Q: An aspartate in a loop of the archaeal large ribosomal subunit protein uL23 faces a cluster of positive side chains on a designed nanobody. What does this target want from a binder?

The target is: MKRTIILEKVKATEKVVRQIETENVLVFVVDRSISKPEIKKEVENVFDVEVQKVRTHTSKNKKIAYVKLKPEFVAADVATKLGVI

The starting nanobody is: QVQLVETGGGLVQPGGSLRLSCTASGFTVSRKFMNWVRQAPGKGLEWLSLINPLDGSTSYADSVKGRFTISRDNAKNTLYLQMNSLQPDDTAVYFCARPAVSRGGPSPVGAKHWGQGTQVTVSS

Predicted complex (target, then binder):
């Protein structure tokens, strides 16, 4: 059975904007239980992109996902469509 | 497999209103960025509006802001464009599309999948 994965946008701090623009990374908040492979699949499906790497950092009940896109995709373009930048 | 079908176009007088529909199959509209674009006779594609899958927020081109409203009905897997205060310059074929997040830069009018379009004609 498929479970629902909710990707929450983060506020566009100077650090987040720099990561998007220089590292080709999107930043999301997800539930702590969501694994890196699940994040990759969900991001690829929702945004029609290909993910190169997912890094995560867990804080309390939240997980911050740093999703690096493959070079042929531009994270800044996705972030603009999301209204983050 | 993926299909988009636009309906609701027609002939309308200046100042009139139309609501376009885009019914999708093969994917869930609410889980994708969705665009409306149009092509006037002899012109290129013009981006009009986008709806965001994460929070449902919307954006519009300046040329249609305040007159057009993008929305969706998730139960019907359908995207809408409410068009008010139509003018002759709005005459075009209107398409719904899943935008491309393109390599090498943004392409607001690029699309991964297209519908066949629906003709809107604004004339006295």
């Amino acid at each position: 059975m498929k479970r629902t994965i909710i990707l929450e946008k983060v506020k566009a701090t100077e650090k987040v904007v720099r990561q998007i623009e220089t590292e080709n990374v999107l930043v999301f908040v997800v539930d702590r239980s969501i694994s890196k492979p699940e994040i990759k699949k969900e991001v690829e499906n929702v945004f029609d992109v290909e993910v190169q790497k997912v890094r995560t950092h867990t804080s309390k009940n939240k997980k911050i996902a740093y999703v690096k896109l493959k070079p042929e995709f531009v994270a800044a373009d996705v972030a603009t469509k999301l209204g983050v930048i | 497999q993926v299909q988009l079908v636009e309906t609701g176009g027609g002939l309308v007088q200046p100042g009139g209103s139309l609501r376009l529909s885009c019914t999708a199959s093969g994917f869930t509209v609410s889980r994708k960025f969705m665009n409306w674009v149009r092509q006037a006779p002899g012109k290129g594609l013009e981006w009009l509006s986008l709806i965001n899958p994460l929070d449902g927020s919307t954006s519009y081109a300046d040329s249609v802001k305040g007159r057009f409203t993008i929305s969706r009905d998730n139960a019907k897997n359908t995207l809408y464009l409410q068009m008010n205060s139509l003018q002759p310059d709005d005459t075009a074929v209107y398409f719904c599309a899943r935008p491309a997040v393109s390599r090498g830069g943004p392409s607001p009018v690029g699309a991964k999948h297209w519908g066949q379009g629906t003709q809107v004609t604004v004339s006295s």

A: Structures and binding effects here are computed estimates, untested by experiment. That aspartate is target Asp48, with both chains numbered sequentially rather than by an antibody scheme. Each variant is made from, and compared with, the best design so far: the baseline.

Q: Binder Arg31 forms a salt bridge with target Glu42, Phe33 rests against target Phe47, Lys81 and Leu82, and Arg103 grazes target Glu72. Does changing Arg31 to Tyr, Phe33 to Asp and Arg103 to Asn compromise binding?

A: Yes, it is predicted to, and no reliable complex emerges. Putting a charge on a hydrophobic patch is a plausible cause, but the replacements cannot be judged separately.

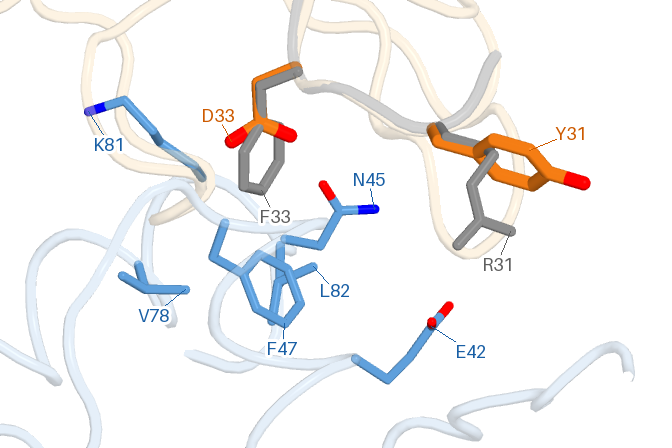
Arg31 to Tyr and Phe33 to Asp, overlaid on the earlier pose near target Glu42, Phe47 and Leu82, with old side chains gray, new ones orange and target residues blue. In every panel, a dashed line is a polar contact in that particular model; a bond that most other predictions lack is treated as absent in the text.

Q: Binder Lys112, in CDR3, lies against target Asp48 in a salt bridge. Would Lys112 to Asn be expected to raise or lower binding?

A: Lower it, most likely. The pose becomes uncertain, suggesting that the charge pair helps in this version of the loop.

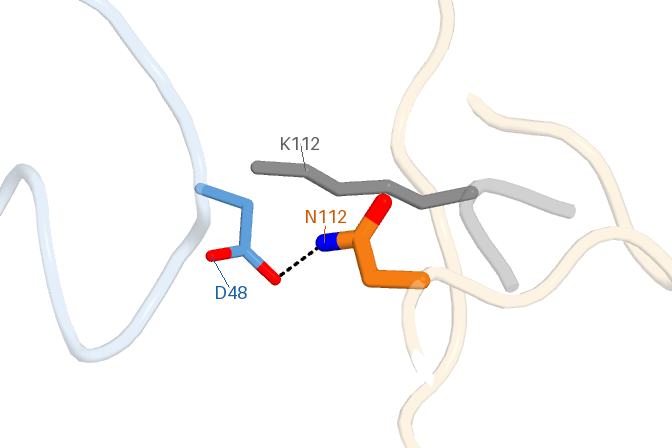
Lys112 to Asn beside target Asp48.

Q: Binder Lys32, in CDR1, also pairs with target Asp48 and hydrogen-bonds to target Asn45. So if I change Lys32 to Phe, does binding go down?

A: Yes, predicted binding drops, with no convincing placement. A phenyl ring supplies neither the charge nor the hydrogen bonds, which probably explains it.

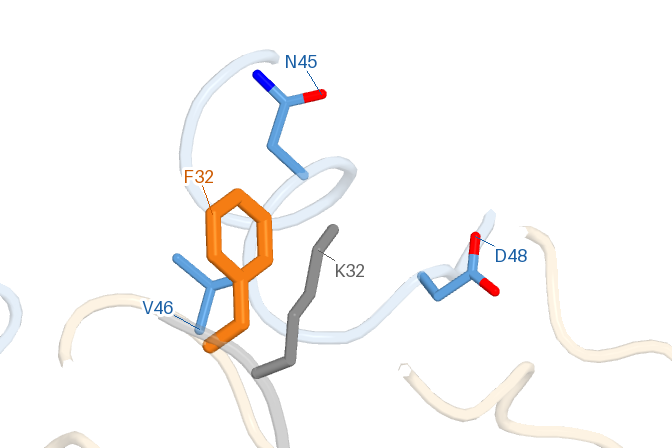
Lys32 to Phe near target Asn45, Val46 and Asp48.

Q: Binder Asp55, in CDR2, makes a salt bridge with target Lys9. Would Asp55 to Ala count as affinity-maturing?

A: No, it erodes predicted affinity. No dependable pose remains, perhaps because alanine leaves that lysine without a partner.

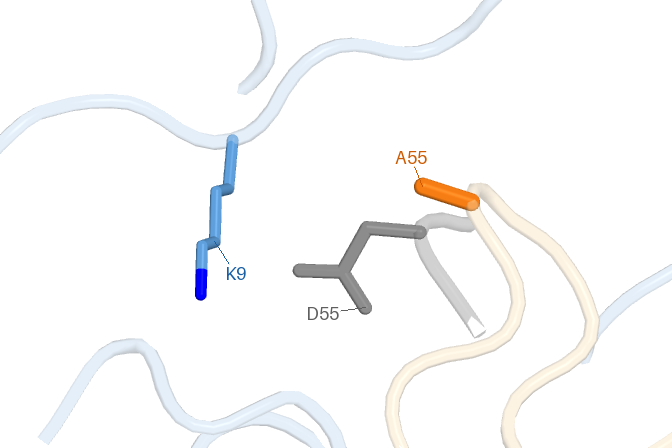
Asp55 to Ala beside target Lys9.

Q: Binder Asn52 leans on target Leu82 and hydrogen-bonds to its backbone. Does Asn52 to Val compromise binding?

A: No, it roughly matches the baseline in the predictions, and Asn stays. Valine only brushes target Lys81 and Leu82, so the hydrogen bond seems dispensable here.

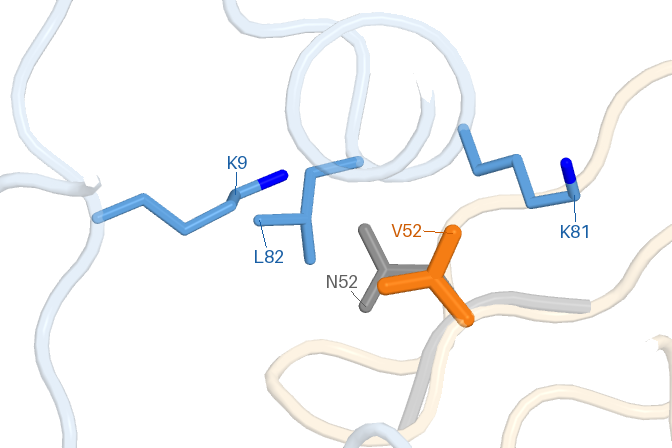
Asn52 to Val near target Lys9, Lys81 and Leu82.

Q: Binder Leu54, in CDR2, nestles among target Leu7, Lys9, Phe28, Phe47 and Leu82. Should Leu54 to Ser raise or lower binding?

A: The prediction is lower, without a trustworthy pose. Serine is probably too small and polar for this largely hydrophobic patch.

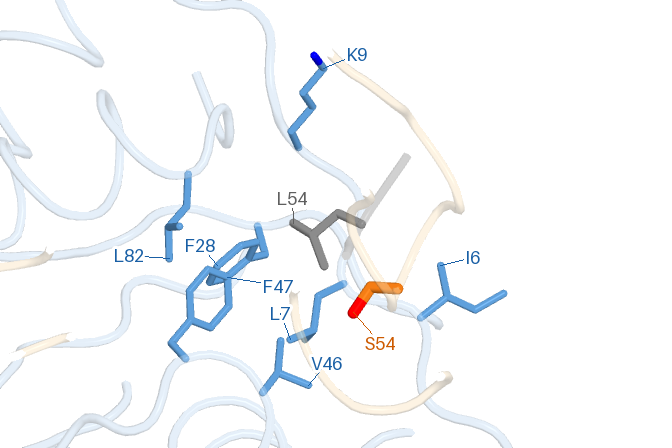
Leu54 to Ser among target Leu7, Phe28, Phe47 and Leu82.

Q: Binder Arg31 pairs with target Glu42, Leu50 touches target Lys81, and Gly105 has no lasting contact. If I change Arg31 to Lys, Leu50 to Ser and Gly105 to Leu, does binding go down?

A: Yes, computed binding drops and the placement is unclear. Lysine's shorter reach or the loss of leucine packing could contribute, but neither is isolated.

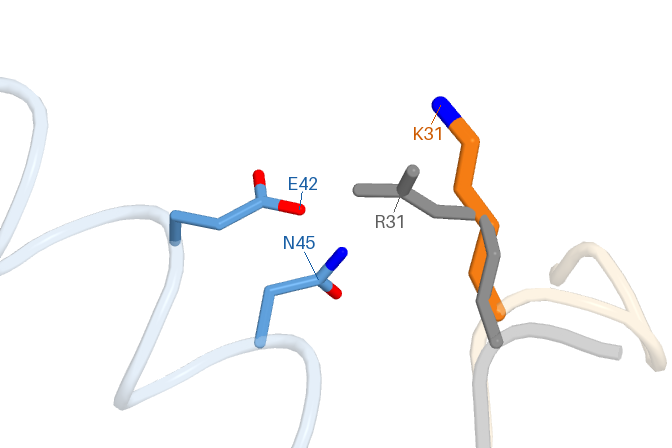
Arg31 to Lys near target Glu42 and Asn45.

Q: Binder Arg98, in CDR3, is another salt-bridge partner of target Asp48. Would Arg98 to Gln mature affinity?

A: No, predicted affinity stays about flat, and Arg remains. Glutamine hydrogen-bonds to Asp48, while binder Lys32 loses its bond to the side chain of target Asn45. A neutral polar partner apparently suffices here.

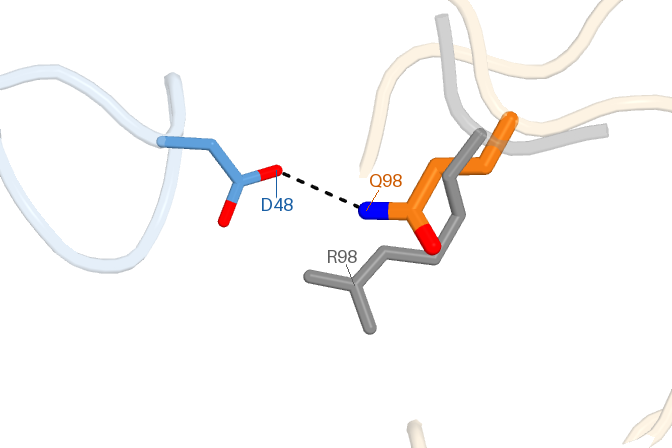
Arg98 to Gln beside target Asp48.

Q: In the binder's CDR3, Ser102 skims target Glu72, Val74 and Asp77, Gly104 has no steady partner, and Lys112 pairs with target Asp48. Does combining Ser102 to Asn, Gly104 to Asp and Lys112 to Asn compromise binding?

A: No, it is a predicted improvement and becomes the baseline. Asn102 settles against target Phe73, Asp104 makes no lasting contact, and Asn112 only grazes Asp48. Binder Lys32 again loses its bond to target Asn45's side chain. Since Lys112 to Asn fares worse alone, one or both companions presumably compensate.

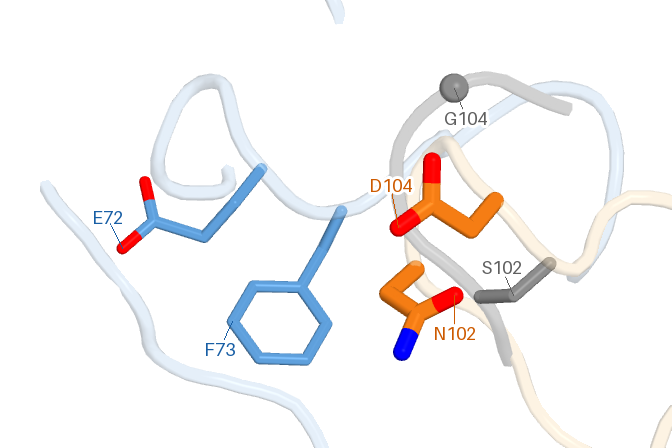
Ser102 to Asn and Gly104 to Asp, with target Glu72 and Phe73.

Q: Binder Ala100 lightly touches target Asp77 and Lys81. Would Ala100 to Ser be expected to raise or lower binding?

A: Raise it, by a large predicted margin, so it is carried forward. Serine only brushes Lys81, while binder Val101 trades contact with target Val49 for Asp77. These contacts hardly explain the gain; the loop may sit more favorably.

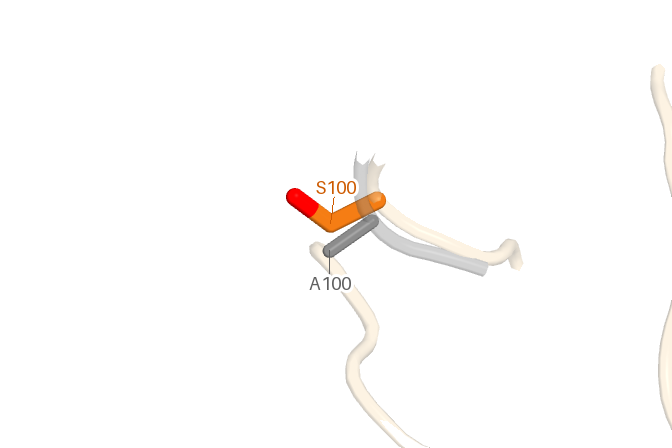
Ala100 to Ser, with no target residue close enough to draw.

Q: Binder Arg103 now hydrogen-bonds to the backbone of target Pro71, Glu72 and Phe73 and rests on Val74. Binder Arg31 and Phe33 keep their original partners. If I change Arg31 to Lys, Phe33 to Met and Arg103 to Pro, does binding go down?

A: Yes, predicted binding drops sharply, leaving no credible pose. Proline cannot donate hydrogen bonds and methionine lacks an aromatic ring, but any of the replacements could be responsible.

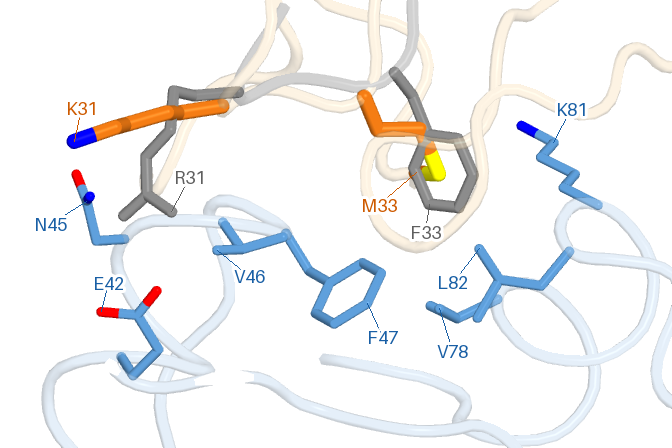
Phe33 to Met and Arg31 to Lys near target Glu42, Phe47 and Leu82.

Q: Binder Asn52 bonds to target Leu82's backbone, Asp55 pairs with target Lys9, and Ser107 grazes target Asp77. Would Asn52 to Ser, Asp55 to Asn and Ser107 to Asp together mature affinity?

A: No, they severely erode predicted affinity, and the pose is unresolved. Losing a salt bridge and placing a negative charge near Asp77 may both hurt.

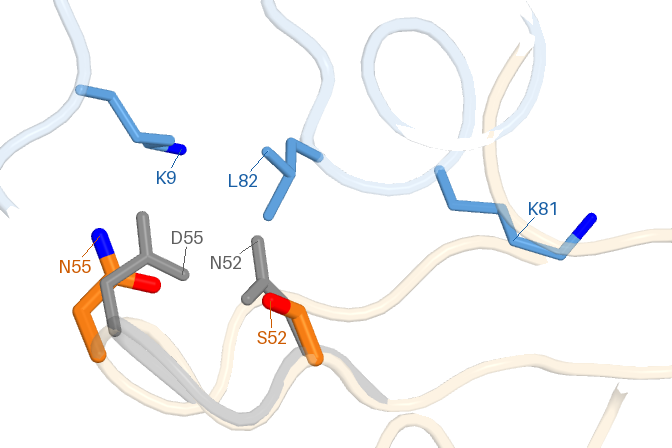
Asn52 to Ser and Asp55 to Asn, overlaid on the earlier pose near target Lys9, Lys81 and Leu82.

Q: Binder Gly105 still has no stable contact with the target. Does Gly105 to Ser compromise binding?

A: No, modeled binding improves, and Ser105 joins the baseline. It has no stable partner either, so contacts don't explain this. Serine might restrain a flexible loop.

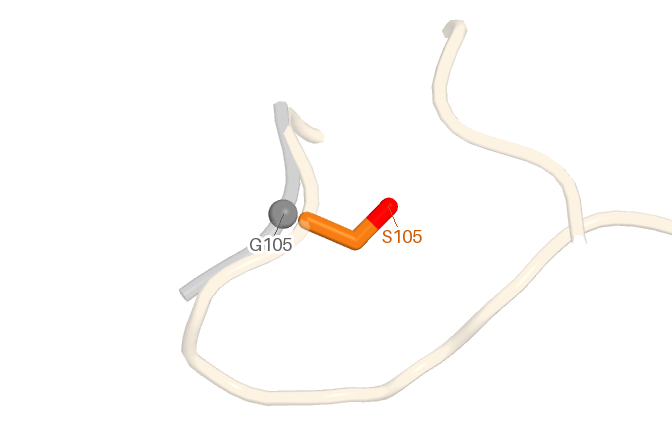
Gly105 to Ser, with no target residue near enough to show.

Q: Binder Arg31 still pairs with target Glu42. Should Arg31 to Val alone raise or lower binding?

A: Lower it greatly, by prediction. Valine just skims target Asn45 and Val46. Binder Phe33 shifts from target Lys81 toward Val46 and Val84, binder Leu50 loses its packing and Asn52 its hydrogen bond, though Lys32 regains its bond to target Asn45. The salt bridge may help position the whole interface.

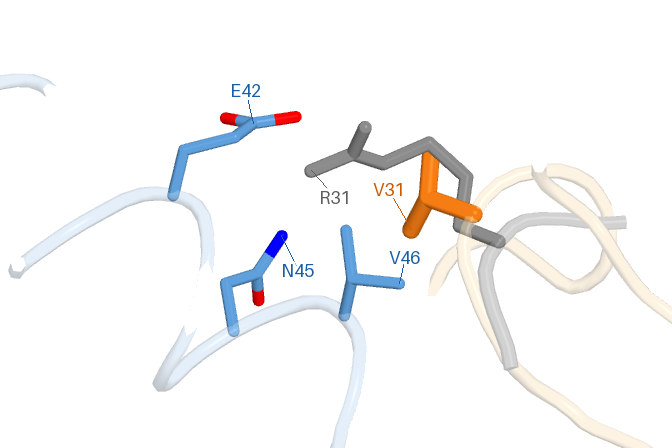
Arg31 to Val near target Glu42, Asn45 and Val46.

Q: Binder Leu54 now sits against target Leu7, Phe47 and Leu82. If I change Leu54 to Asn, does binding go down?

A: Yes, it is predicted to drop steeply. Asparagine merely brushes target Leu7, Val46 and Phe47, and binder Phe33, Leu50 and Asn52 change contacts as in the previous variant. Asparagine is close to leucine in size, so this and the serine result suggest that hydrophobicity matters.

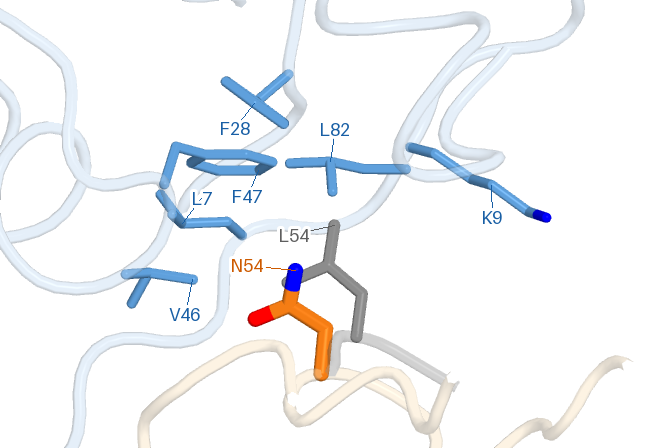
Leu54 to Asn among target Leu7, Val46, Phe47 and Leu82.

Q: Binder Arg31 pairs with target Glu42, Arg103 holds the target loop from Pro71 to Val74, and Ser107 now hydrogen-bonds to target Asp77. Would Arg31 to Lys, Arg103 to Pro and Ser107 to Asn be affinity-maturing?

A: No, computed affinity erodes badly. Lys31 only grazes target Val46, Pro103 keeps just the packing against target Glu72, and Asn107 has no steady partner. Binder Phe33, Leu50 and Asn52 are again disturbed. The lost polar bonds probably matter, though their shares are unknown.

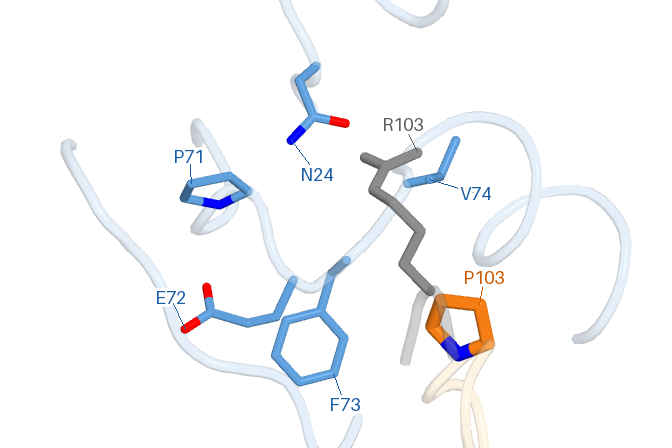
Arg103 to Pro beside target Pro71, Glu72, Phe73 and Val74.

Q: Binder Val101 shares a backbone hydrogen bond with target Val74 and fits against target Asp77, Val78 and Lys81. Does Val101 to Ile compromise binding?

A: Yes, predicted binding is weaker. Isoleucine keeps those contacts and adds target Val49, Phe73 and Val74 to its packing, while binder Phe33 reaches target Val78. The contacts don't explain the loss, though crowding is possible.

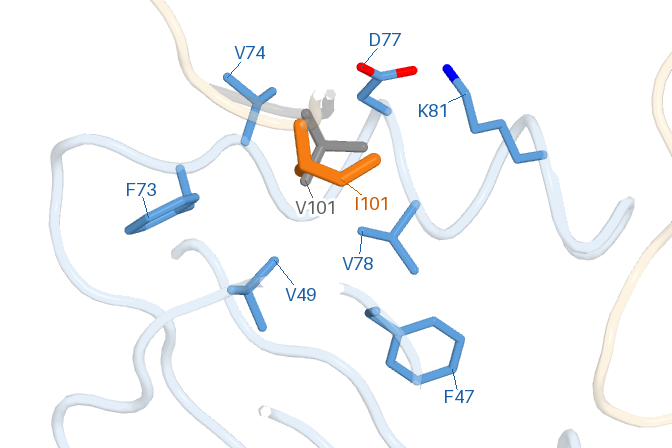
Val101 to Ile among target Val49, Phe73, Val74, Asp77, Val78 and Lys81.

Q: Binder Phe33 still covers target Phe47, Lys81 and Leu82. Would Phe33 to Ala mature affinity?

A: No, predicted affinity is far lower, with no reliable pose. Removing the ring likely leaves a gap in the hydrophobic center of the interface.

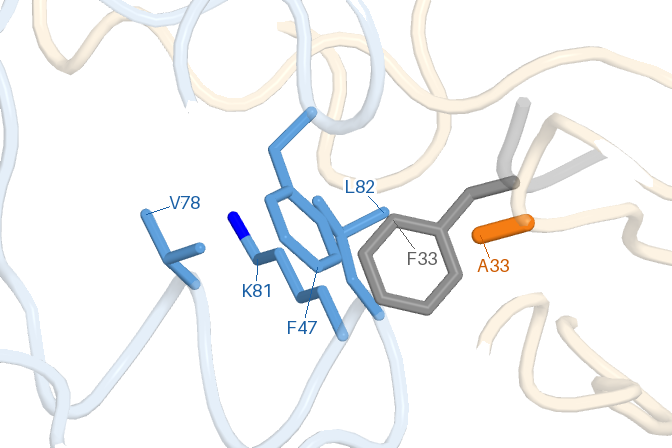
Phe33 to Ala near target Phe47, Val78, Lys81 and Leu82.

Q: Which design ranks best overall?

A: The one carrying Ala100 to Ser, Ser102 to Asn, Gly104 to Asp, Gly105 to Ser and Lys112 to Asn, all in CDR3. It is predicted to bind far better than the start, with a confidently modeled interface.

Its sequence is: QVQLVETGGGLVQPGGSLRLSCTASGFTVSRKFMNWVRQAPGKGLEWLSLINPLDGSTSYADSVKGRFTISRDNAKNTLYLQMNSLQPDDTAVYFCARPSVNRDSPSPVGANHWGQGTQVTVSS

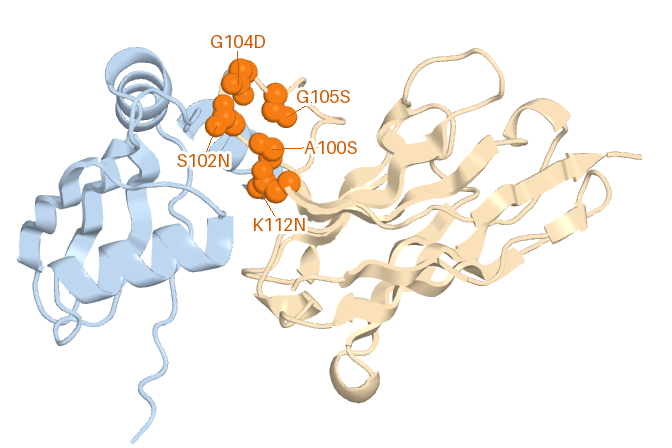
The final complex, with the target pale blue, the binder pale orange and side chains that differ from the start as orange spheres.

Q: So what does this target want?

A: The predictions favor large hydrophobic side chains, binder Phe33 and Leu54, over target Phe47 and Leu82. Around them they favor complementary charges: binder Arg31 for target Glu42, Lys32 for target Asp48 and Asp55 for target Lys9. Binder positions 52 and 98 look more tolerant.

In the binder's CDR3, they favor serine at 100 and 105, possibly for loop shape, and valine at 101. Arg103 along the target's Pro71 to Val74 loop and Ser107 at target Asp77 look useful, though neither is varied alone. They disfavor shrinking the hydrophobic anchors or making them polar, removing the CDR1 and CDR2 charge pairs, and adding bulk at binder position 101, even when it adds contacts.